A minibinder against a VOC domain-containing protein

The starting design was a 90-residue minibinder that laid its fourth strand along a strand of the target and rested its second helix on the neighbouring tyrosine-rich surface. The target was a VOC domain-containing protein from the Bacteroidota/Chlorobiota group. All structures and binding effects here are computed estimates that experiments would have to confirm.

Target sequence: MTLASTVLLTDQIQRLADFYAALLQKAPTWYRDDYAAFDTPGSTLALFTVAGHDEYIRQGAAVGGENRSMKIEFEVSDIRTTYERLREHEEPYDWVRSPPADMPWDTRIVVLRYPDDHLVELYEPLGDQGQ

Starting binder: NKEVMKRAAAIVLQLVKFGFKLKSFKKEGDTITATLEYKGNKATIRVAENSVDPEPENKEMERMIMSAFQQGMDMLSRGDTSGLEFLKKQ

Folding the sequences together gives this model.
Amino acid sequence: MTLASTVLLTDQIQRLADFYAALLQKAPTWYRDDYAAFDTPGSTLALFTVAGHDEYIRQGAAVGGENRSMKIEFEVSDIRTTYERLREHEEPYDWVRSPPADMPWDTRIVVLRYPDDHLVELYEPLGDQGQ
Amino acid sequence: NKEVMKRAAAIVLQLVKFGFKLKSFKKEGDTITATLEYKGNKATIRVAENSVDPEPENKEMERMIMSAFQQGMDMLSRGDTSGLEFLKKQ
């Protein structure tokens, strides 16, 4: 069994697509205007409108903007540069943990929430502190 | 480009597994256009750098093509190119 994809259900697909395109520094592949897929190593990160999803599955099966029980983590090579780039966003993110901070498990992290309330963690492995 | 070709091929592979018949697979500039048939009806799928645009003749085909897109993208994200050899002969 393989985790093939994570699908984020949203009422704000363009805002979410723009965020992940900027974060991942790559364009998604659009299937029509209601599904967007980002290639990631080993799996797909995908965005799907609630309306498009529920047409297939069941009306009322999904609700956009209620992702507060979810966190997605991305490993980055230079968290300070990535953090400063993301701070330039016109609408400020909800920075749950900033500026970059060292964790007891040898990572340096920031955490934000945007736009559908799920947490996004960016972390840099610290190795032997010679980073 | 190779990614557009792989994407188109992966989608077509899934549709053939669903019982579609491939009628044509053409590269025209930066776009791959595939034409398929299912139960006497036709569908056209255009694959470009950042988009996949289906033109099915009915709702059943539309649902099958979206499923093929999702499964094709998942296949490629795993690095699975098994079954794509047939397109090197196209």

The binder's Asn50 and Val52 made backbone hydrogen bonds to the target's Trp30, with Val52 also pairing with Arg32. On the second helix, Met66 and Phe69 lay among the target's tyrosines, Glu62 formed a salt bridge with Arg32, and Ser77 reached the loop at Gly42. Each round mutated the best design so far, the parent. Mutations always refer to the binder, and their contact partners to the target.

Round 1 combined R7N, P54F, F69V and D74V. Arg7 had hydrogen-bonded to Thr29, Pro54 lay against Tyr31 and Arg32, Phe69 covered Thr29, Tyr31, Tyr35 and Ala37, and Asp74 met Ala4. The variant was predicted to lose much of its affinity. It could not be placed reliably on the target. Shortening Arg7 and Phe69 may have stripped contact from around Thr29, but no single mutation could be blamed.

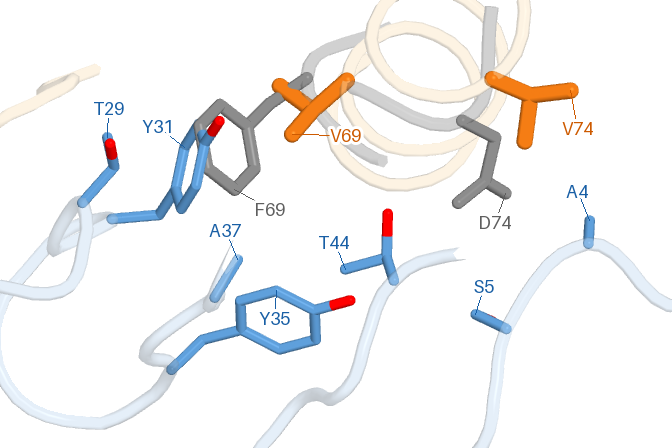
F69V and D74V near the target's Ala4, Tyr31, Tyr35 and Ala37, with old side chains gray, new ones orange and target residues blue. Dashes in these pictures mark polar contacts in a single prediction; the text follows the consensus of the predictions, so the two can differ.

Round 2 tried F20A, N50H, M66F and L76I. Phe20 and Leu76 had no lasting target contact, Asn50 paired with Trp30, and Met66 sat among Tyr31, Tyr35, Phe48 and Tyr56. These swaps gave a stronger predicted binder, which became the parent. Phe66 kept the methionine's partners, including its backbone hydrogen bond to Tyr31. His50 added contact with Ala27, Ile76 grazed Asp39, and Ala20 stayed clear. A rigid ring plausibly suited the aromatic pocket, though the gain belonged to the whole set.

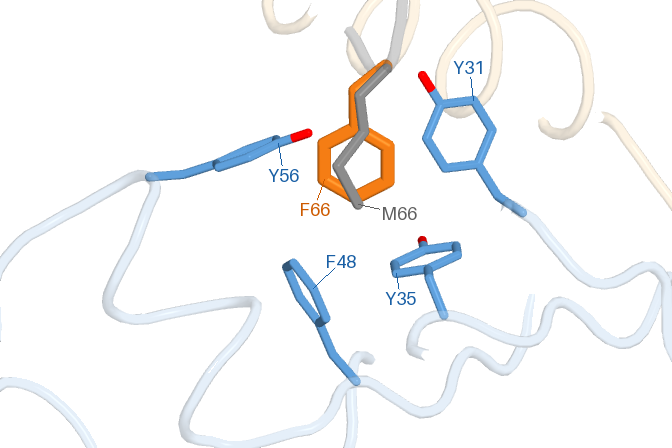
M66F with the target's Tyr31, Tyr35, Phe48 and Tyr56.

Round 3 paired S51V with F66V. Ser51 had only brushed Thr29 and Trp30, while Phe66 occupied the aromatic pocket. Computed binding fell sharply. Val51 leaned on Trp30 and contacts appeared elsewhere, but Val66 lost Tyr35, Phe48 and the hydrogen bond to Tyr31. Valine was probably too short for the pocket.

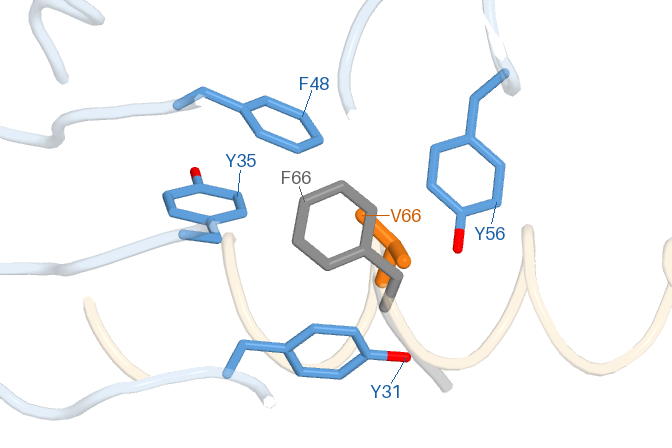
F66V with the target's Tyr31, Tyr35, Phe48 and Tyr56.

Round 4 brought P54N, F66L, D74L and I76T. Pro54 and Phe66 had both rested against Tyr31, while Asp74 skimmed Ala4 and Thr44, and Ile76 skimmed Asp39. As modelled, the set severely impaired binding. No dependable complex emerged, though disturbing Tyr31's neighbours on both strand and helix was a possible cause.

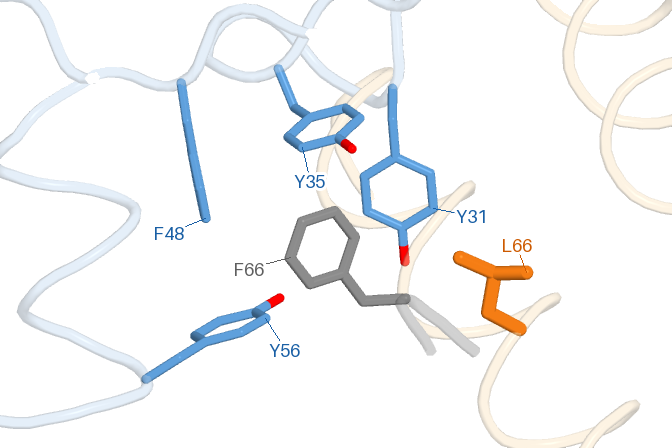
F66L overlaid on the parent's pose, with the target's Tyr31, Tyr35, Phe48 and Tyr56.

Round 5 introduced V52P, R63E, F69L and S77N. Val52 had paired with Trp30 and Arg32, Arg63 lightly touched Glu55 and Tyr56, Phe69 spanned Thr29 to Ala37, and Ser77 met Gly42 and Ser43. Predicted affinity was far down. The binding mode was uncertain. Proline has no backbone NH to donate, which made broken strand pairing at position 52 a natural suspect.

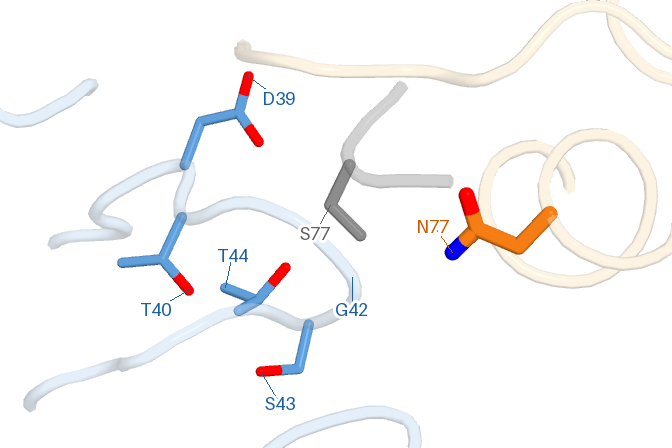
S77N overlaid on the parent's pose, with the target's Gly42, Ser43 and Thr44.

Round 6 tested R7Y, F66Y, F69I and S77A. Arg7 had bonded to Thr29, both phenylalanines contacted Tyr31 and Tyr35, and Ser77 lay against Ser43. Per the model, affinity probably dropped steeply. With no trustworthy pose, I could only guess that the pocket accommodated an extra hydroxyl poorly, or that isoleucine covered less than Phe69 had.

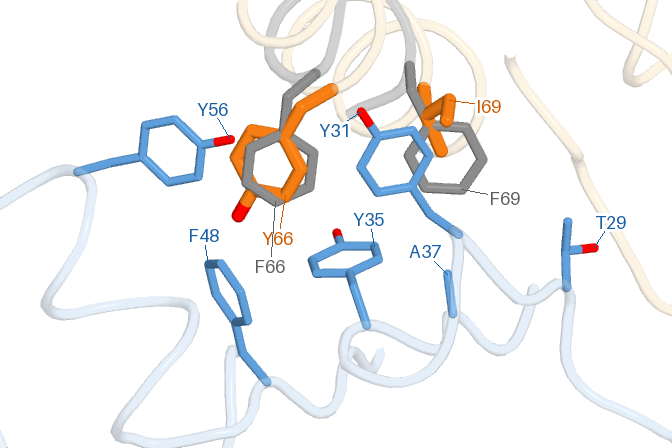
F66Y and F69I with the target's Thr29, Tyr31, Tyr35, Ala37, Phe48 and Tyr56.

Round 7 made I65P, F66W, D74A and S77A. Ile65 and Phe66 had pressed against Tyr31, and Asp74 and Ser77 lay near Thr44 and Ser43, respectively. The variant was expected to lose a great deal of affinity. It found no settled position. Proline could have kinked the helix, and tryptophan could have overfilled the pocket.

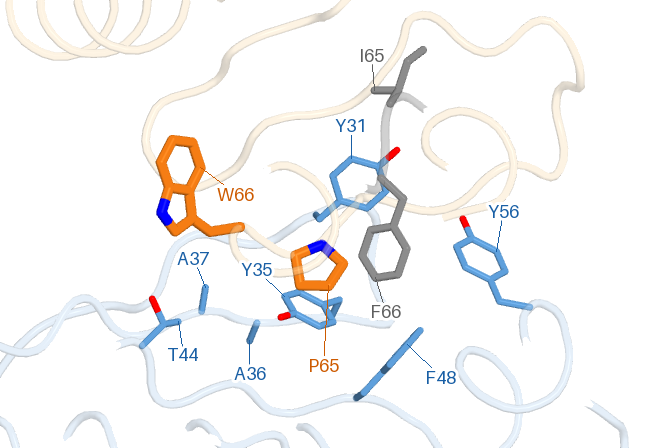
F66W and I65P overlaid on the parent's pose, with the target's Tyr31, Tyr35, Phe48 and Tyr56.

Round 8 combined M64I and D74N. Met64 had made no regular target contact, and Asp74 only grazed Ala4 and Thr44. The swaps left a stronger binder in the prediction, and both were carried forward. Asn74 settled against Ala4 and hydrogen-bonded to Thr44, while the binder's Met73 gained contacts with Ala37 and Thr44. The binder's Glu3 also came near the like-charged Asp39. A neutral amide probably suited this site better than a carboxylate, although Ile64, still off the interface, may have helped indirectly.

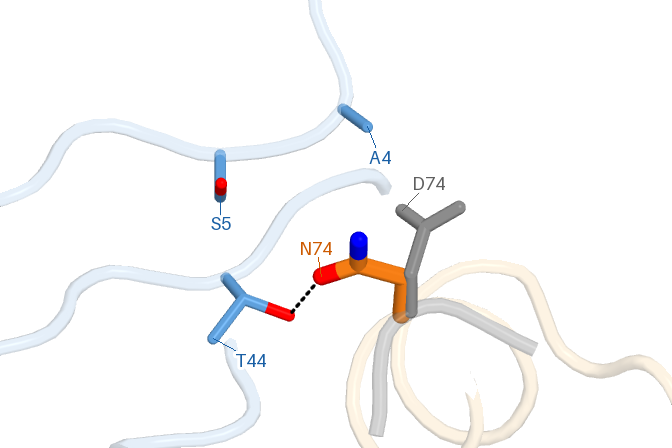
D74N with the target's Ala4, Ser5 and Thr44.

Round 9 tried K2E, S67M, N74K and I76M. Lys2 and Ser67 had no consistent partners, Asn74 bonded to Thr44, and Ile76 lay against Asp39. Modelled binding was reduced. Lys74 kept Ala4 but lost the Thr44 hydrogen bond, Met76 only brushed Asp39, and the other two made no steady contact. Looser attachment at this end of the helix was the likely cost.

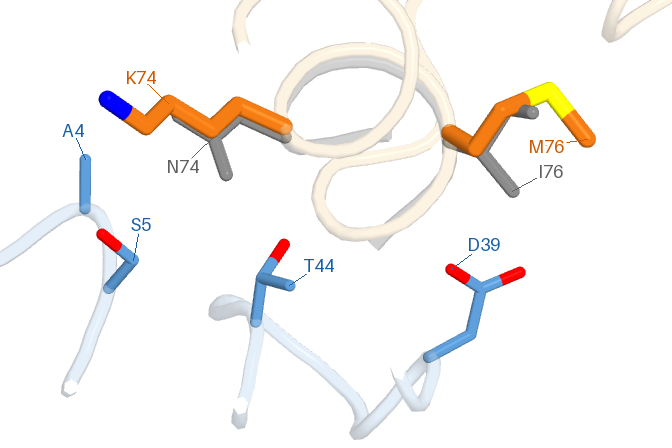
N74K and I76M with the target's Ala4, Asp39 and Thr44.

Round 10 changed only R7K, where arginine had rested on Thr29 and hydrogen-bonded to it. The mutation appeared to enhance computed binding, and this became the parent. Lysine made the same contacts, so they did not explain the gain. Elsewhere, the binder's Glu3 was no longer close to Asp39, perhaps easing repulsion, although Met73 lost its backbone hydrogen bond to Thr44.

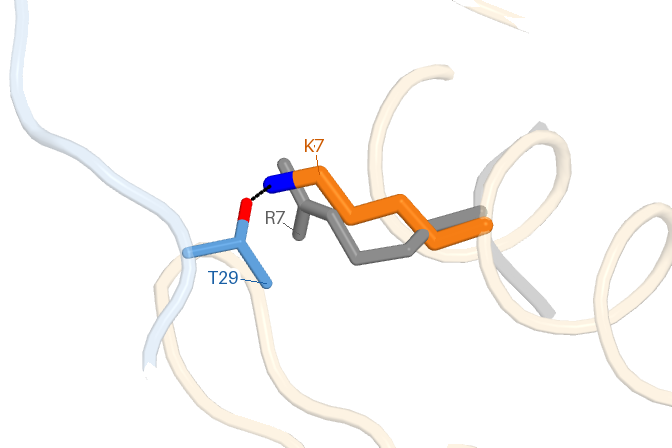
R7K with the target's Thr29.

Round 11 brought H50G, S51V, P54Y and F66S. His50 had met Ala27 and Trp30, Ser51 skimmed Thr29 and Trp30, Pro54 touched Tyr31 and Arg32, and Phe66 filled the pocket. The affinity estimate went far down. No credible complex was obtained. A small, polar serine would presumably leave the pocket empty, just as the pairing strand was also being altered.

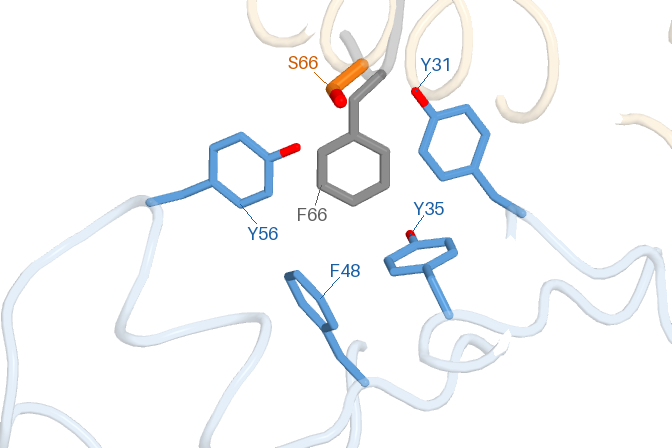
F66S overlaid on the parent's pose, with the target's Tyr31, Tyr35, Phe48 and Tyr56.

Round 12 tested H50F alone. His50 had touched Ala27 and paired through its backbone with Trp30. According to the model, the mutation probably lowered affinity a great deal. Phe50 moved onto Tyr31, and both it and Val52 lost their backbone bonds to Trp30. The larger, hydrophobic ring seemed to pull the strand out of alignment, and new contacts along the helix did not compensate.

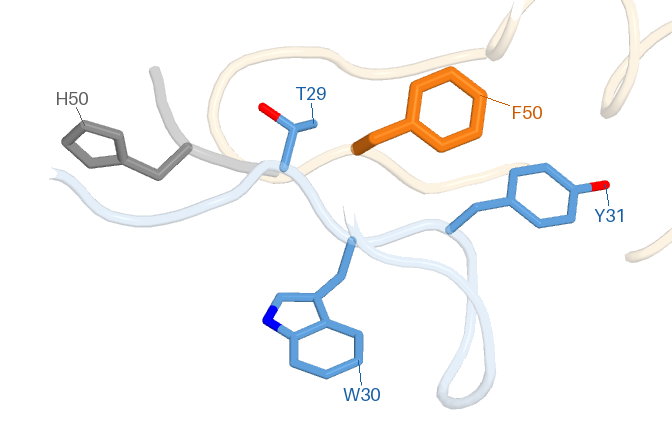
H50F with the target's Thr29, Trp30 and Tyr31, the parent overlaid on the variant's pose.

Round 13 paired V52I with S77G. Val52 had bonded to Trp30 and Arg32 and touched Tyr31, while Ser77 hydrogen-bonded to Gly42, Ser43 and Thr44. The variant was predicted to lose affinity heavily. Ile52 gained Thr29 but lost the Arg32 pairing, and Gly77 kept only the backbone bond to Gly42. Extra bulk on the strand and the missing hydroxyl could each have contributed.

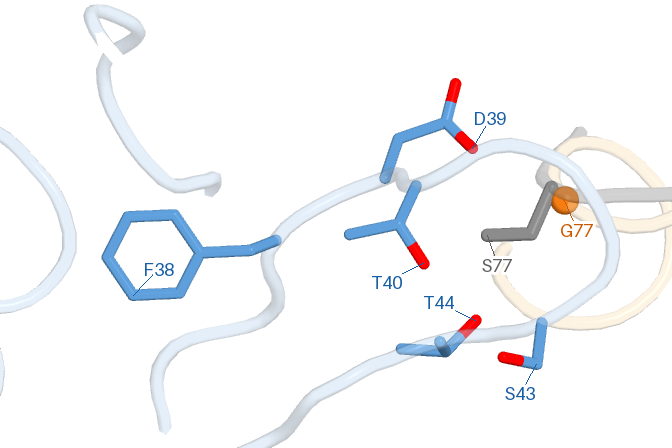
S77G with the target's Thr40, Ser43 and Thr44.

Round 14 made P54L, replacing the proline that lay against Tyr31 and Arg32. The swap left a weaker predicted binder. Leu54 found no stable partner, the binder's Val52 lost Tyr31 and its Arg32 pairing, and Glu62 lost a hydrogen bond to Tyr56. The compact proline ring probably held this end of the strand in shape.

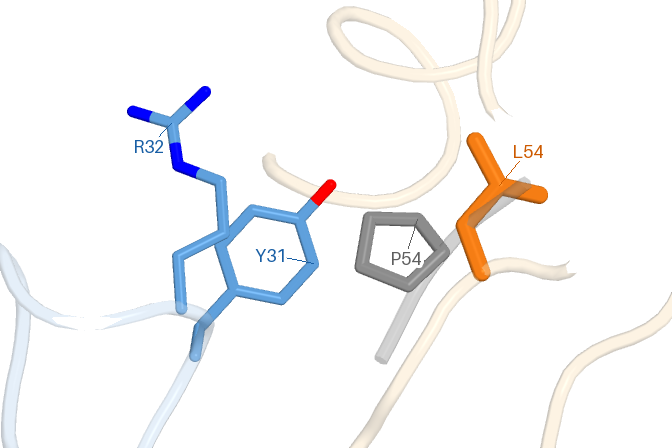
P54L with the target's Tyr31 and Arg32.

Round 15 combined K7R, F66I, M73L and N74R. Lys7 had bonded to Thr29, Phe66 sat in the pocket, Met73 covered Thr29 and Ala37, and Asn74 met Ala4 and Thr44. Calculated binding was greatly reduced. Arg7 kept Thr29, but Ile66 lost Tyr35, Leu73 made only glancing contacts, and Arg74 traded Thr44 for Ser5. The branched replacements seemed to cover the surface less completely, and the return to Arg7 probably added to the loss.

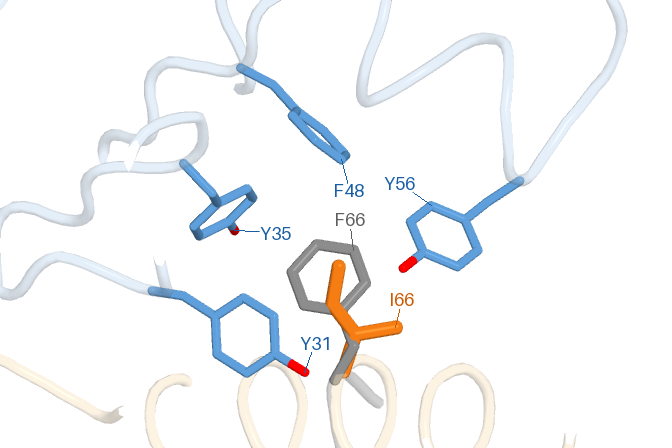
F66I with the target's Tyr31, Tyr35, Phe48 and Tyr56.

Round 16 tried T35K and H50N. The binder's Thr35 had no lasting target contact, and His50 met Ala27 and Trp30. In the model, binding appeared essentially unaffected, and the parent was retained. Lys35 stayed clear, while Asn50 gave up Ala27 but kept the Trp30 backbone bond. The pairing evidently mattered more than the Ala27 contact.

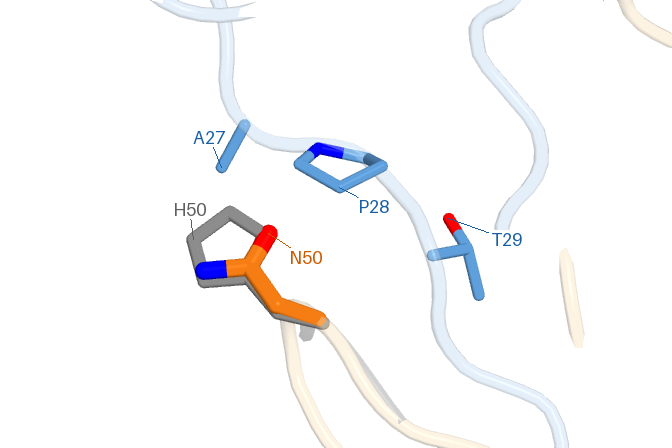
H50N with the target's Ala27, Pro28 and Thr29.

Round 17 introduced R78E, where arginine had just brushed Gly42. Predicted affinity stayed about level, and the mutation was not kept. Glu78 made the same faint contact, suggesting that charge mattered little at this peripheral position.

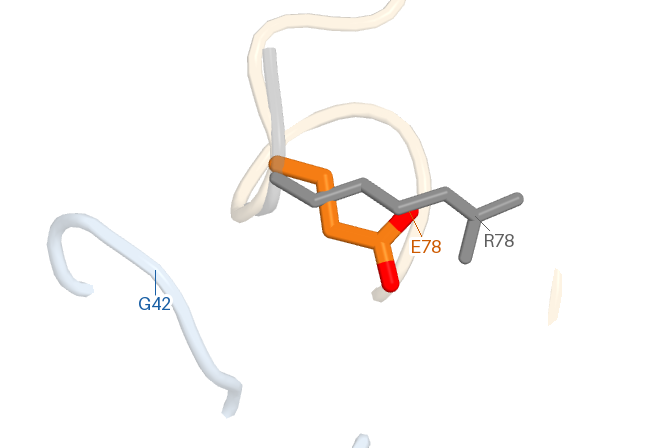
R78E with the target's Gly42.

Round 18 tested P54M, E62F, F66I and S77A. Pro54 had touched Tyr31 and Arg32, Glu62 bonded to Arg32 and Tyr56, Phe66 occupied the pocket, and Ser77 bonded to Gly42, Ser43 and Thr44. The model indicated a probable large drop in affinity. Met54 only grazed Tyr31, Ile66 lost Tyr35 and Tyr56, and Ala77 lost the hydrogen bonds to Ser43 and Thr44. Phe62 lay against Tyr31, Arg32 and Tyr56 but could form no salt bridge. These losses probably added up.

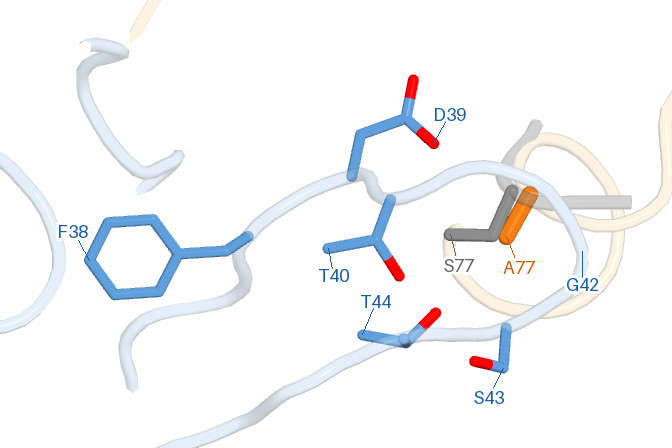
S77A with the target's Gly42, Ser43 and Thr44.

The best design was the one from round 10, carrying R7K, F20A, N50H, M64I, M66F, D74N and L76I. It was predicted to bind far better than the start, with a confidently modelled interface.

Final binder: NKEVMKKAAAIVLQLVKFGAKLKSFKKEGDTITATLEYKGNKATIRVAEHSVDPEPENKEMERIIFSAFQQGMNMISRGDTSGLEFLKKQ

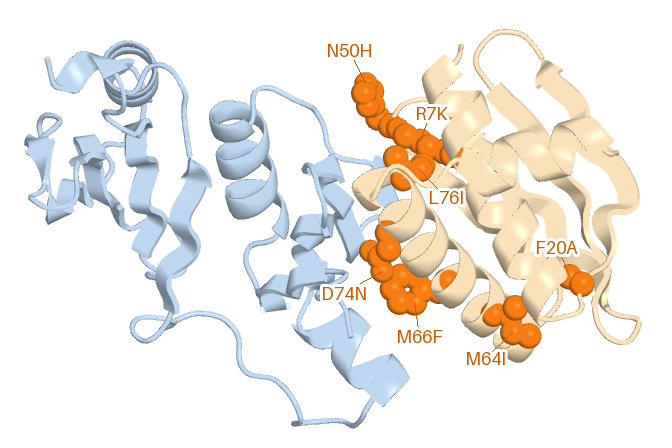
The final complex, with the target pale blue, the binder pale orange and side chains that differ from the start as orange spheres.

For this target, the predictions favored a strand paired with Trp30 and Arg32, using histidine or asparagine at binder position 50, valine at 52 and proline at 54. Phenylalanine at 50 and leucine at 54 each disturbed that pairing and are best avoided.

On the helix, they favored Phe66 in the pocket formed by the target's Tyr31, Tyr35, Phe48 and Tyr56, with Ile65, Phe69 and Met73 extending the hydrophobic cover over Tyr31, Thr29 and Ala37. Methionine also occupied the pocket, whereas every variant with a smaller, branched, polar or bulkier replacement for Phe66 fared much worse, though always alongside other mutations.

Around that core, the predictions favored lysine at 7 for Thr29, glutamate at 62 for Arg32 and Tyr56, and the small, neutral hydrogen-bonding side chains of Asn74 and Ser77 for the stretch from Gly42 to Thr44. Variants with long basic residues at 74, no hydroxyl at 77, or new prolines in the strand or helix were all disfavored, again in combination, while position 78 tolerated either charge.